# A minibinder and its Bacillaceae target, one mutant at a time

Our target is a NIPSNAP domain-containing protein from Bacillaceae.

Here is the target's sequence: MNKITVLTEYKAEDGKKENVLSAIDELKEQIEALGGREVIIYEGVDQPGLFVEQFLLPNMQAYEKMKRIREEERIDFWQTFNSYILGGKKKINMWAFEKK

And here is the minibinder we start from: MSLEELLKIIEEKFDERMIKSNGEELFYLFQNLLDDEENEELIIIFANMRHIFRRKGKKYSKEDRELLMKYAEKLKEIVKKQ

Co-folded model of the target and the binder:
């Protein structure tokens, strides 16, 4: 079974870019707690406040779990982090890719 | 380290010194255990405990300790069901 490469995209709410930046270390840790590996967080060079997460998950089941847990916000970190995002959790775009 | 061993450590040595000195490393070990345990409830509990340790650094309020103890009780409950 091929590993899944996940890309997640969102924009910080106006005035909350520094909140996102301050949360990056814990963001990586929380993604790892949900099974993510090789986590890299990018900020847009031409689009300040636009962020992209890149990480690996073992399969599509793990991918669906990642999406569900982050949306359900039963983990306090995600409730707080999602509040920094322009448009909230509904504007967090996530895609799963299989490497060819 | 097994989940049972971890719960024994938490129950026997769950005090402010243990939390301060081993919090981040202990929760990194929790993450490795969860790779072998697909219990979503365990994942949620450990992630919330890690958030408390991470946000507070090495200083924890009485409320933080009470919440951590509440999570520890939930962990014991889950282990007993297995």
């Amino acid at each position: 079974m091929n590993k899944i490469t996940v890309l997640t995209e969102y924009k910080a709410e106006d005035g909350k870019k520094e909140n996102v930046l301050s949360a990056i270390d814990e963001l990586k840790e929380q993604i790892e707690a949900l099974g993510g590996r090789e986590v890299i967080i990018y900020e847009g060079v031409d689009q300040p406040g636009l962020f992209v997460e890149q990480f690996l998950l073992p399969n599509m089941q793990a991918y669906e779990k990642m999406k569900r847990i982050r949306e359900e916000e039963r983990i306090d970190f995600w409730q707080t982090f999602n509040s920094y995002i322009l448009g909230g959790k509904k504007k967090i775009n996530m895609w799963a890719f299989e490497k060819k | 380290m097994s989940l049972e061993e971890l719960l024994k450590i938490i129950e026997e040595k769950f005090d402010e010194r243990m939390i301060k000195s081993n919090g981040e490393e202990l929760f990194y070990l929790f993450q490795n255990l969860l790779d072998d345990e697909e219990n979503e409830e365990l994942i949620i509990i450990f992630a919330n405990m890690r958030h408390i340790f991470r946000r507070k650094g090495k200083k924890y309020s009485k409320e933080d300790r009470e919440l951590l103890m509440k999570y520890a009780e939930k962990l014991k409950e889950i282990v007993k069901k297995q």

Every structure and every effect on binding that follows is predicted by computation, and none is measured in a laboratory.

## Helices 2 and 3 of the binder

We begin with Q31Y/E38S/A47V. The binder's Q31, on helix 2, rests against target E32 and hydrogen bonds to its backbone. E38, in a loop, has no lasting partner, while A47, on helix 3, touches target I75 and makes a backbone hydrogen bond to Q30.

With these substitutions, the predicted hold on the target loosens sharply. The mutant cannot be placed reliably, so we have no new contacts to inspect and cannot single out a culprit. The starting design remains our parent sequence, the best so far and the one we build on.

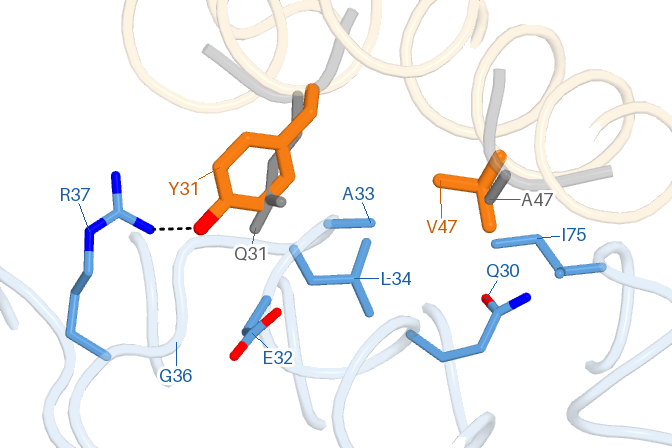
Q31Y and A47V near target Q30, E32, A33, L34 and I75, with old side chains in gray, new ones in orange and target residues in blue. The close-ups each come from a single predicted structure, whose polar contacts are dashed; some don't hold up in repeat predictions, and the text doesn't count them.

Next comes E40Q/I44H/R50Y, all on helix 3. E40 forms a salt bridge with target R68 and touches I69, although it sits near the like-charged E72. I44 lies against target R74 and I75, and R50 pairs with target E29.

It seems from the prediction that this mutant binds far less strongly than the parent sequence. No dependable arrangement emerges. Removing charges while making a hydrophobic contact polar may be too much at once.

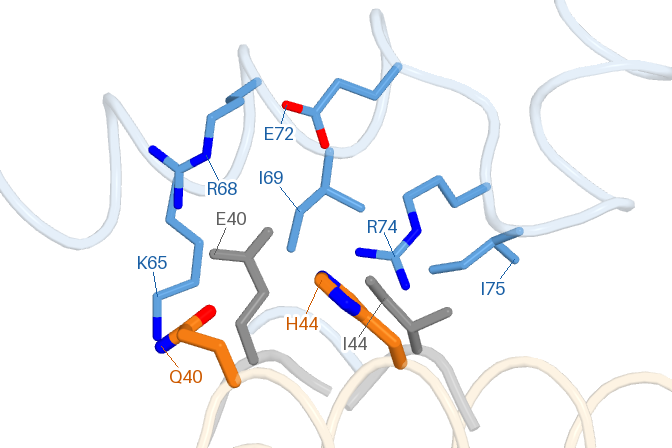
E40Q and I44H, with the mutant laid onto the earlier design's pose, near target K65, R68, I69, E72, R74 and I75.

Now take D35E, on helix 2, where the aspartate has no regular contact with the target. The computed change in binding is a large decrease, and the binder's position becomes uncertain. We have kept the charge and added only a methylene group, and the contacts do not explain the result.

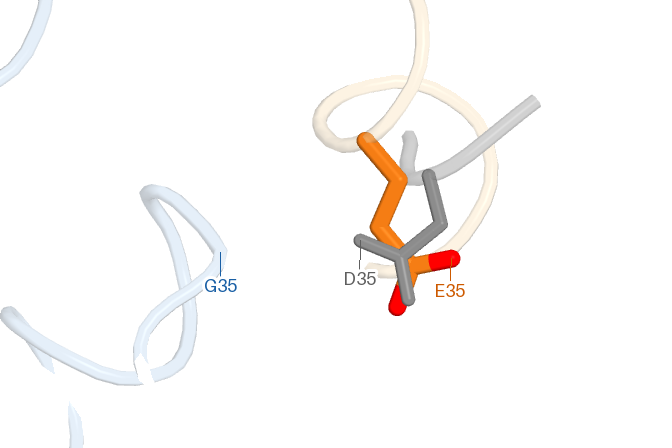
The binder's D35E beside target G35.

What about A47L? Recall that this alanine touches target I75 and bonds through its backbone to Q30. Predicted affinity improves, and this mutant becomes the parent sequence.

The leucine lies against target A33 as well as I75. The bond to Q30 goes, as does the packing of binder H51 against target E26 and of binder R54 against target E29. Presumably a longer nonpolar side chain spans this hydrophobic patch well enough to outweigh those losses.

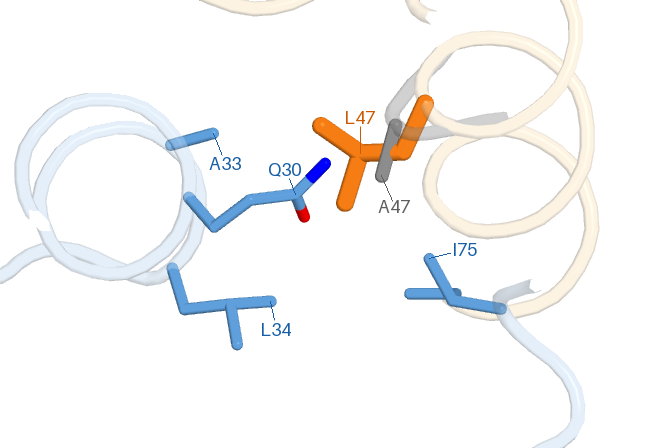
A47L among target Q30, A33, L34 and I75.

## The loop facing the target's acidic patch

We move to the loop after helix 3 for R54N. In the parent sequence, R54 leans on target E26 and forms salt bridges with E26 and E29. The substitution leaves the modelled hold looser.

The asparagine hydrogen bonds to target E29, and the binder shifts. Its own L34 gains a backbone hydrogen bond to target K65, while L47 loses target A33. A short, neutral side chain probably makes a poor replacement for arginine's reach across this patch.

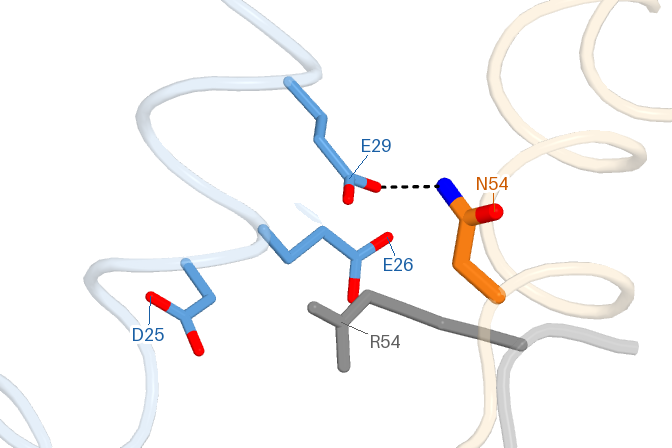
R54N facing target D25, E26 and E29.

R54Y replaces the same arginine, with the same salt bridges, by an aromatic ring. The predicted interface is plausibly less stable, so R54 stays.

Yet the tyrosine covers target D25, E26 and E29 and bonds to the backbone of E26. Elsewhere, L47 reaches target L34, R50 pairs with target E29, and H51 settles against target E26. The lost charge may matter in this setting, but notice that a richer set of contacts need not mean a better prediction.

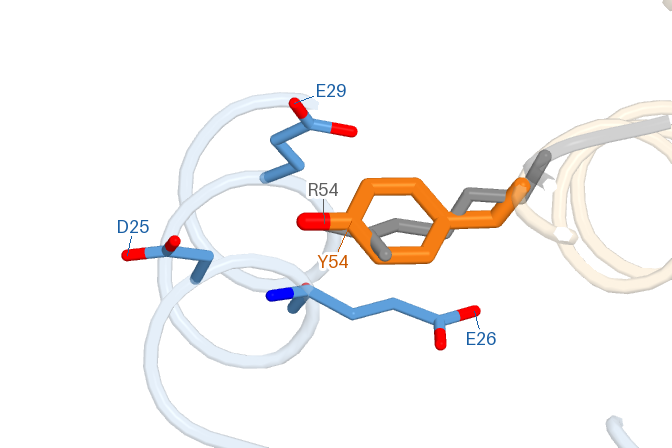
R54Y facing target D25, E26 and E29.

## Helix 3 and its neighbours

Consider E40Q/R50M. E40 still pairs with target R68, beside I69 and E72, while R50 only grazes target E29, Q30 and A33. With this pair, the computed hold loosens, and the mutant finds no convincing placement. Losing the salt bridge to R68 is a reasonable suspect, although E40Q is never tested alone.

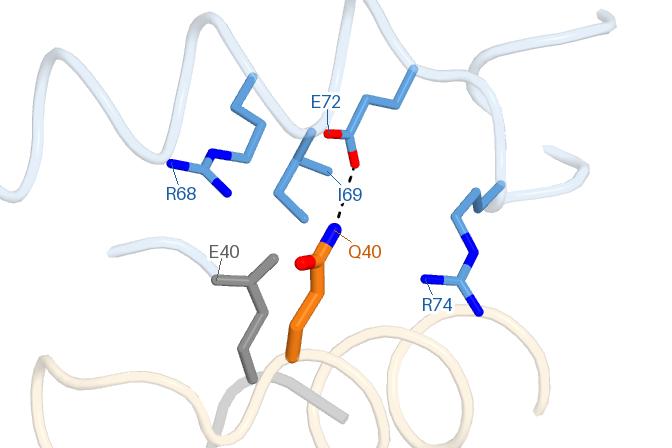
E40Q near target R68, I69, E72 and R74.

Over on helix 4 we have L67I, at a leucine that just brushes target D76. This mutant is predicted to bind about as strongly as the parent sequence, which we keep. The isoleucine makes no persistent contact, and a conservative swap at the fringe probably has little to disturb.

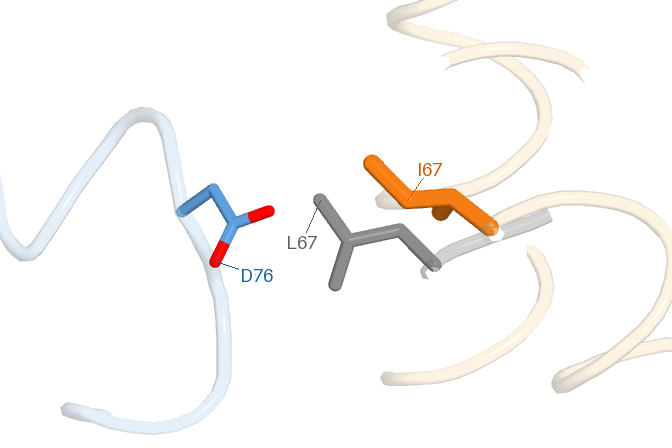
L67I near target D76.

Back on helix 3, we come to I43V/N48R/R50A. I43 lightly touches target L34 and K65, and R50 skims target E29, Q30 and A33. N48 rests on target I75 and hydrogen bonds to the backbone of R74 and D76.

Predicted binding shows a large decrease, with no trustworthy structure for the complex. Arginine may be too long to reproduce asparagine's bonds to the backbone, but the other substitutions could share the blame.

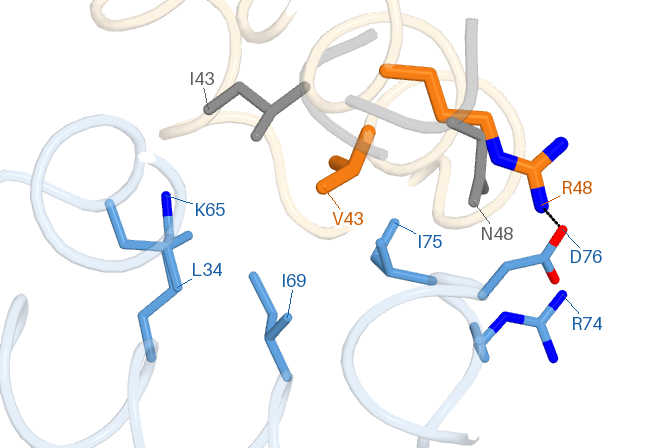
N48R and I43V near target L34, K65, I69, R74, I75 and D76.

D35Q/E40D/R54W spans the interface. D35 has no settled partner, E40 pairs with target R68 near I69 and E72, and R54 forms salt bridges with target E26 and E29. Expected affinity improves, and all three substitutions enter the parent sequence.

Q35 grazes target K65. D40 lies against target R68 and keeps the salt bridge, without the close approach to E72. W54 spreads over target D25, E26 and E29. The binder's F27 also meets target E29, and its L34 and E37 make backbone hydrogen bonds to target K65, though L47 loses target A33.

Reduced repulsion and tryptophan's broad face could both help. But tyrosine covered the same patch and fared worse than arginine, so we cannot simply credit the ring.

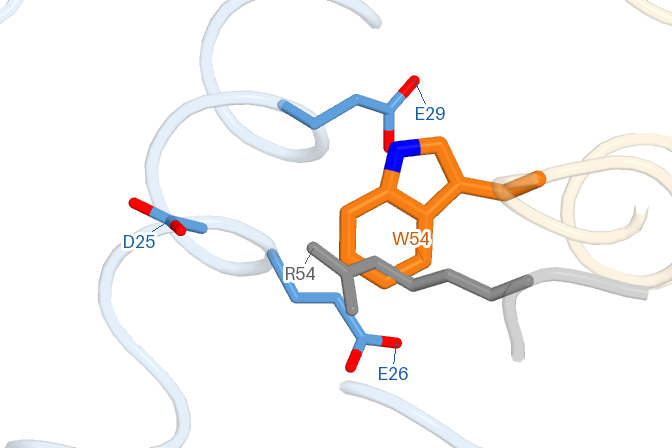
R54W facing target D25, E26 and E29.

From this new parent sequence comes L3A/I43V/W54M. L3, on helix 1, has no regular target contact. I43 now nestles against target K65 and I69, and W54 covers the acidic patch. The combination leaves the predicted hold much looser.

A3 remains unengaged, V43 keeps K65 but loses I69, and M54 merely brushes E29. D40 also stops packing against target R68. The smaller side chains seem to thin the interface at both ends of helix 3.

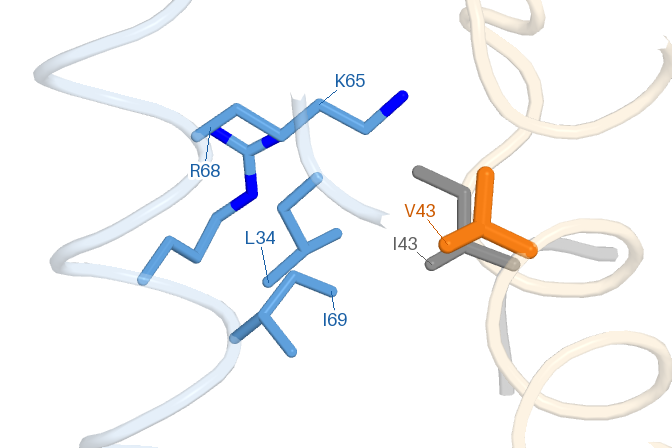
I43V, from L3A/I43V/W54M, near target L34, K65, R68 and I69.

Now we see I43V alone, starting again from an isoleucine against target K65 and I69. The modelled interface is plausibly far less stable.

Again the valine misses I69 and D40 loses its packing against target R68, and here R50 also comes away from target A33. So removing a single methyl group is enough for a large predicted loss, perhaps because reaching I69 helps seat the whole helix. It also means that the previous mutant tells us little about W54M.

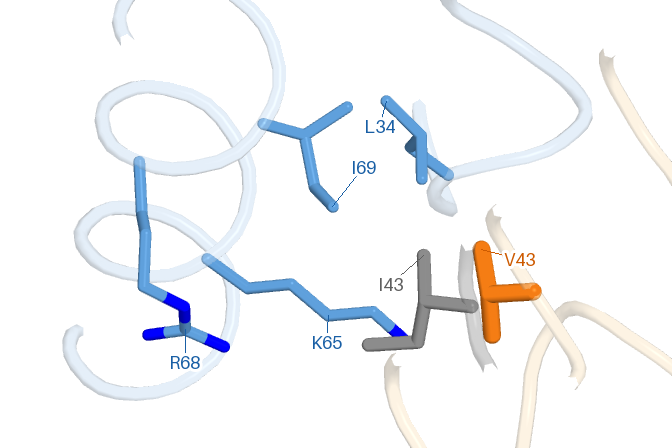
I43V alone, near target L34, K65, R68 and I69.

## Helix 2 and the surface around target A33

G23S/Y28K changes two positions on helix 2, neither in sustained contact with the target. With these substitutions, the predicted hold tightens, and we carry both forward.

Neither new residue engages the target, although R50 now rests against target E29. Replacing glycine might steady the helix, but the contacts offer little explanation, and we cannot separate the two substitutions.

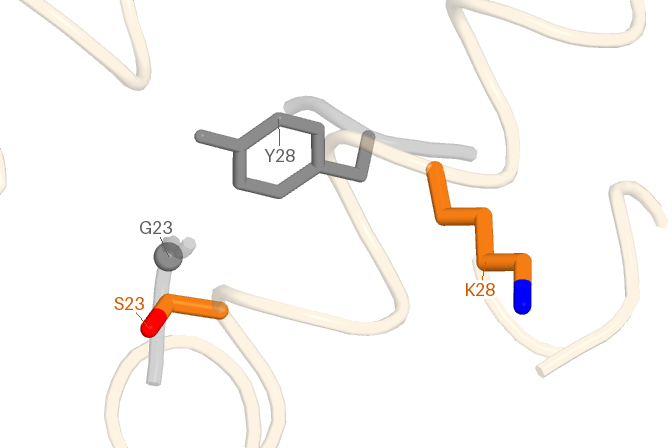
G23S and Y28K, with the old binder laid onto the new pose and no target residue close enough to be drawn.

Next is R50L, on helix 3. At this point the arginine lies against target E29 and A33 and has a salt bridge to E29. It seems from the computation that the mutant binds more strongly, and it becomes the parent sequence.

The leucine itself only skims target Q30 and A33. Meanwhile F27, on helix 2, gains packing against target E32 and A33, and D40 loses its packing against target R68 and moves near E72. The benefit may be indirect, with leucine letting F27 settle closer to the target.

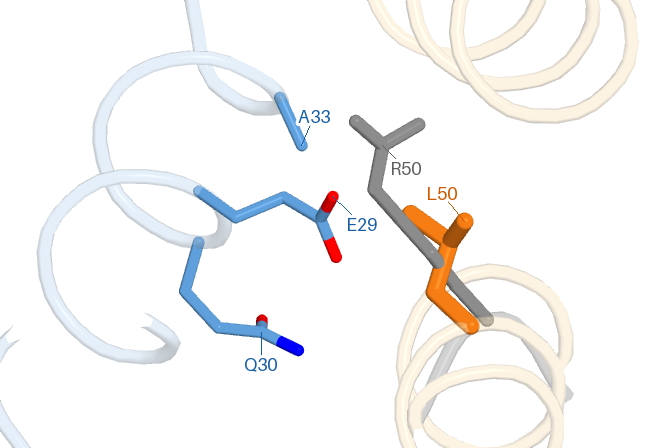
R50L near target E29, Q30 and A33.

## Polar contacts across the interface

Turn to E38Q/N48R. In this parent sequence, the loop residue E38 hydrogen bonds to target Q61 and forms a salt bridge with R68. N48 still bonds to the target backbone at R74 and D76.

The computed change in binding is a large decrease, and the mutant cannot be placed with any assurance. Both mutants carrying N48R fare badly, which suggests that the site suits a short amide. Still, E38Q also removes a charge, so the cause remains open.

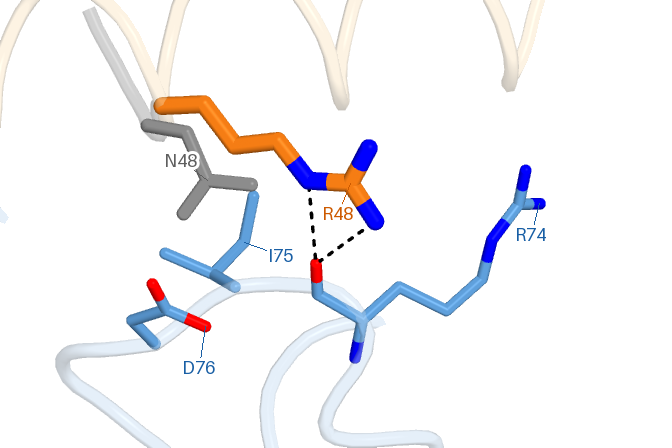
N48R beside target R74, I75 and D76.

Then there is Q31I, on helix 2, where the glutamine hydrogen bonds to the backbone of target E32. Predicted affinity is severely compromised, and the parent sequence stands.

The isoleucine makes only glancing contact with target E32 and A33. F27 loses target A33, and D40 draws away from target E72. Isoleucine's side chain cannot hydrogen bond, so the likely cost is a lost anchor for helix 2.

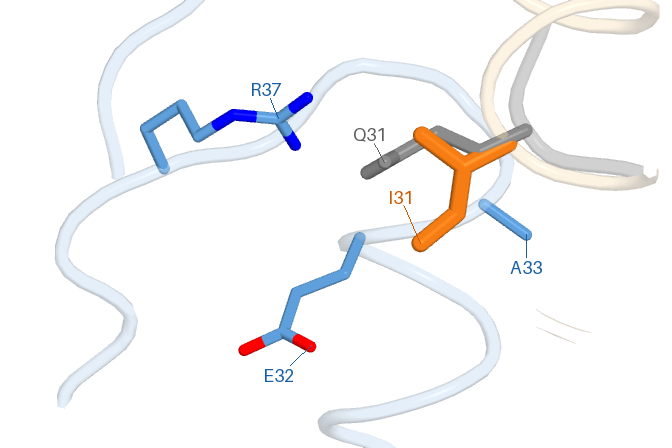
Q31I near target E32, A33 and R37.

## The whole interface

Our best design carries G23S/Y28K/D35Q/E40D/A47L/R50L/R54W. It is predicted to bind far better than the starting design, and its interface is modelled with confidence.

Here is its sequence: MSLEELLKIIEEKFDERMIKSNSEELFKLFQNLLQDEENDELIIIFLNMLHIFWRKGKKYSKEDRELLMKYAEKLKEIVKKQ

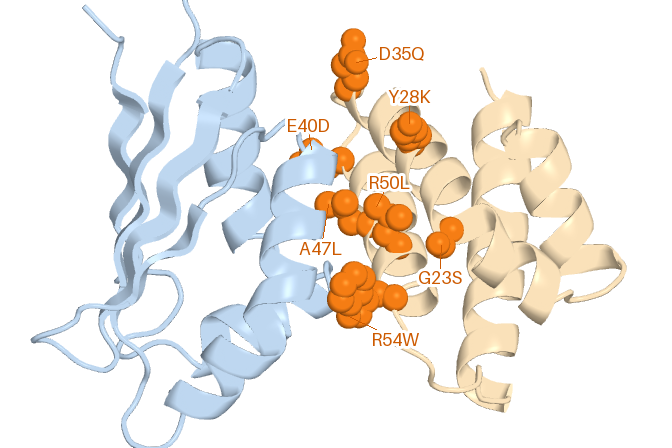
The whole final complex, with the target in pale blue, the binder in pale orange and the side chains that differ from the start as orange spheres.

So what does this target want from a binder? Along helix 3, the predictions favor nonpolar side chains with enough reach: I43 against target I69, and I44 and L47 against target I75. They also prefer leucine to arginine at position 50, with the aromatic F27 lying across target E29, E32 and A33.

Around that core, they favor amides that bond to the target's backbone, Q31 to E32 and N48 to R74 and D76. The binder's acidic E38 and D40 meet target R68, and its E41 meets target R74. At the other end, H51 bonds to target E26 and rests on D76 and F77, W54 covers the acidic patch, and K56 pairs with target D25. Single substitutions support the choices at 31, 43, 47 and 50, while the rest depend on combined mutants or on the modelled structure alone.

The predictions disfavor shortening I43 to valine, putting isoleucine at 31, exchanging arginine at 54 for asparagine or tyrosine and, for no visible reason, introducing glutamate at 35. More tentatively, they argue against arginine at 48 and against removing the negative charge at 38 or 40.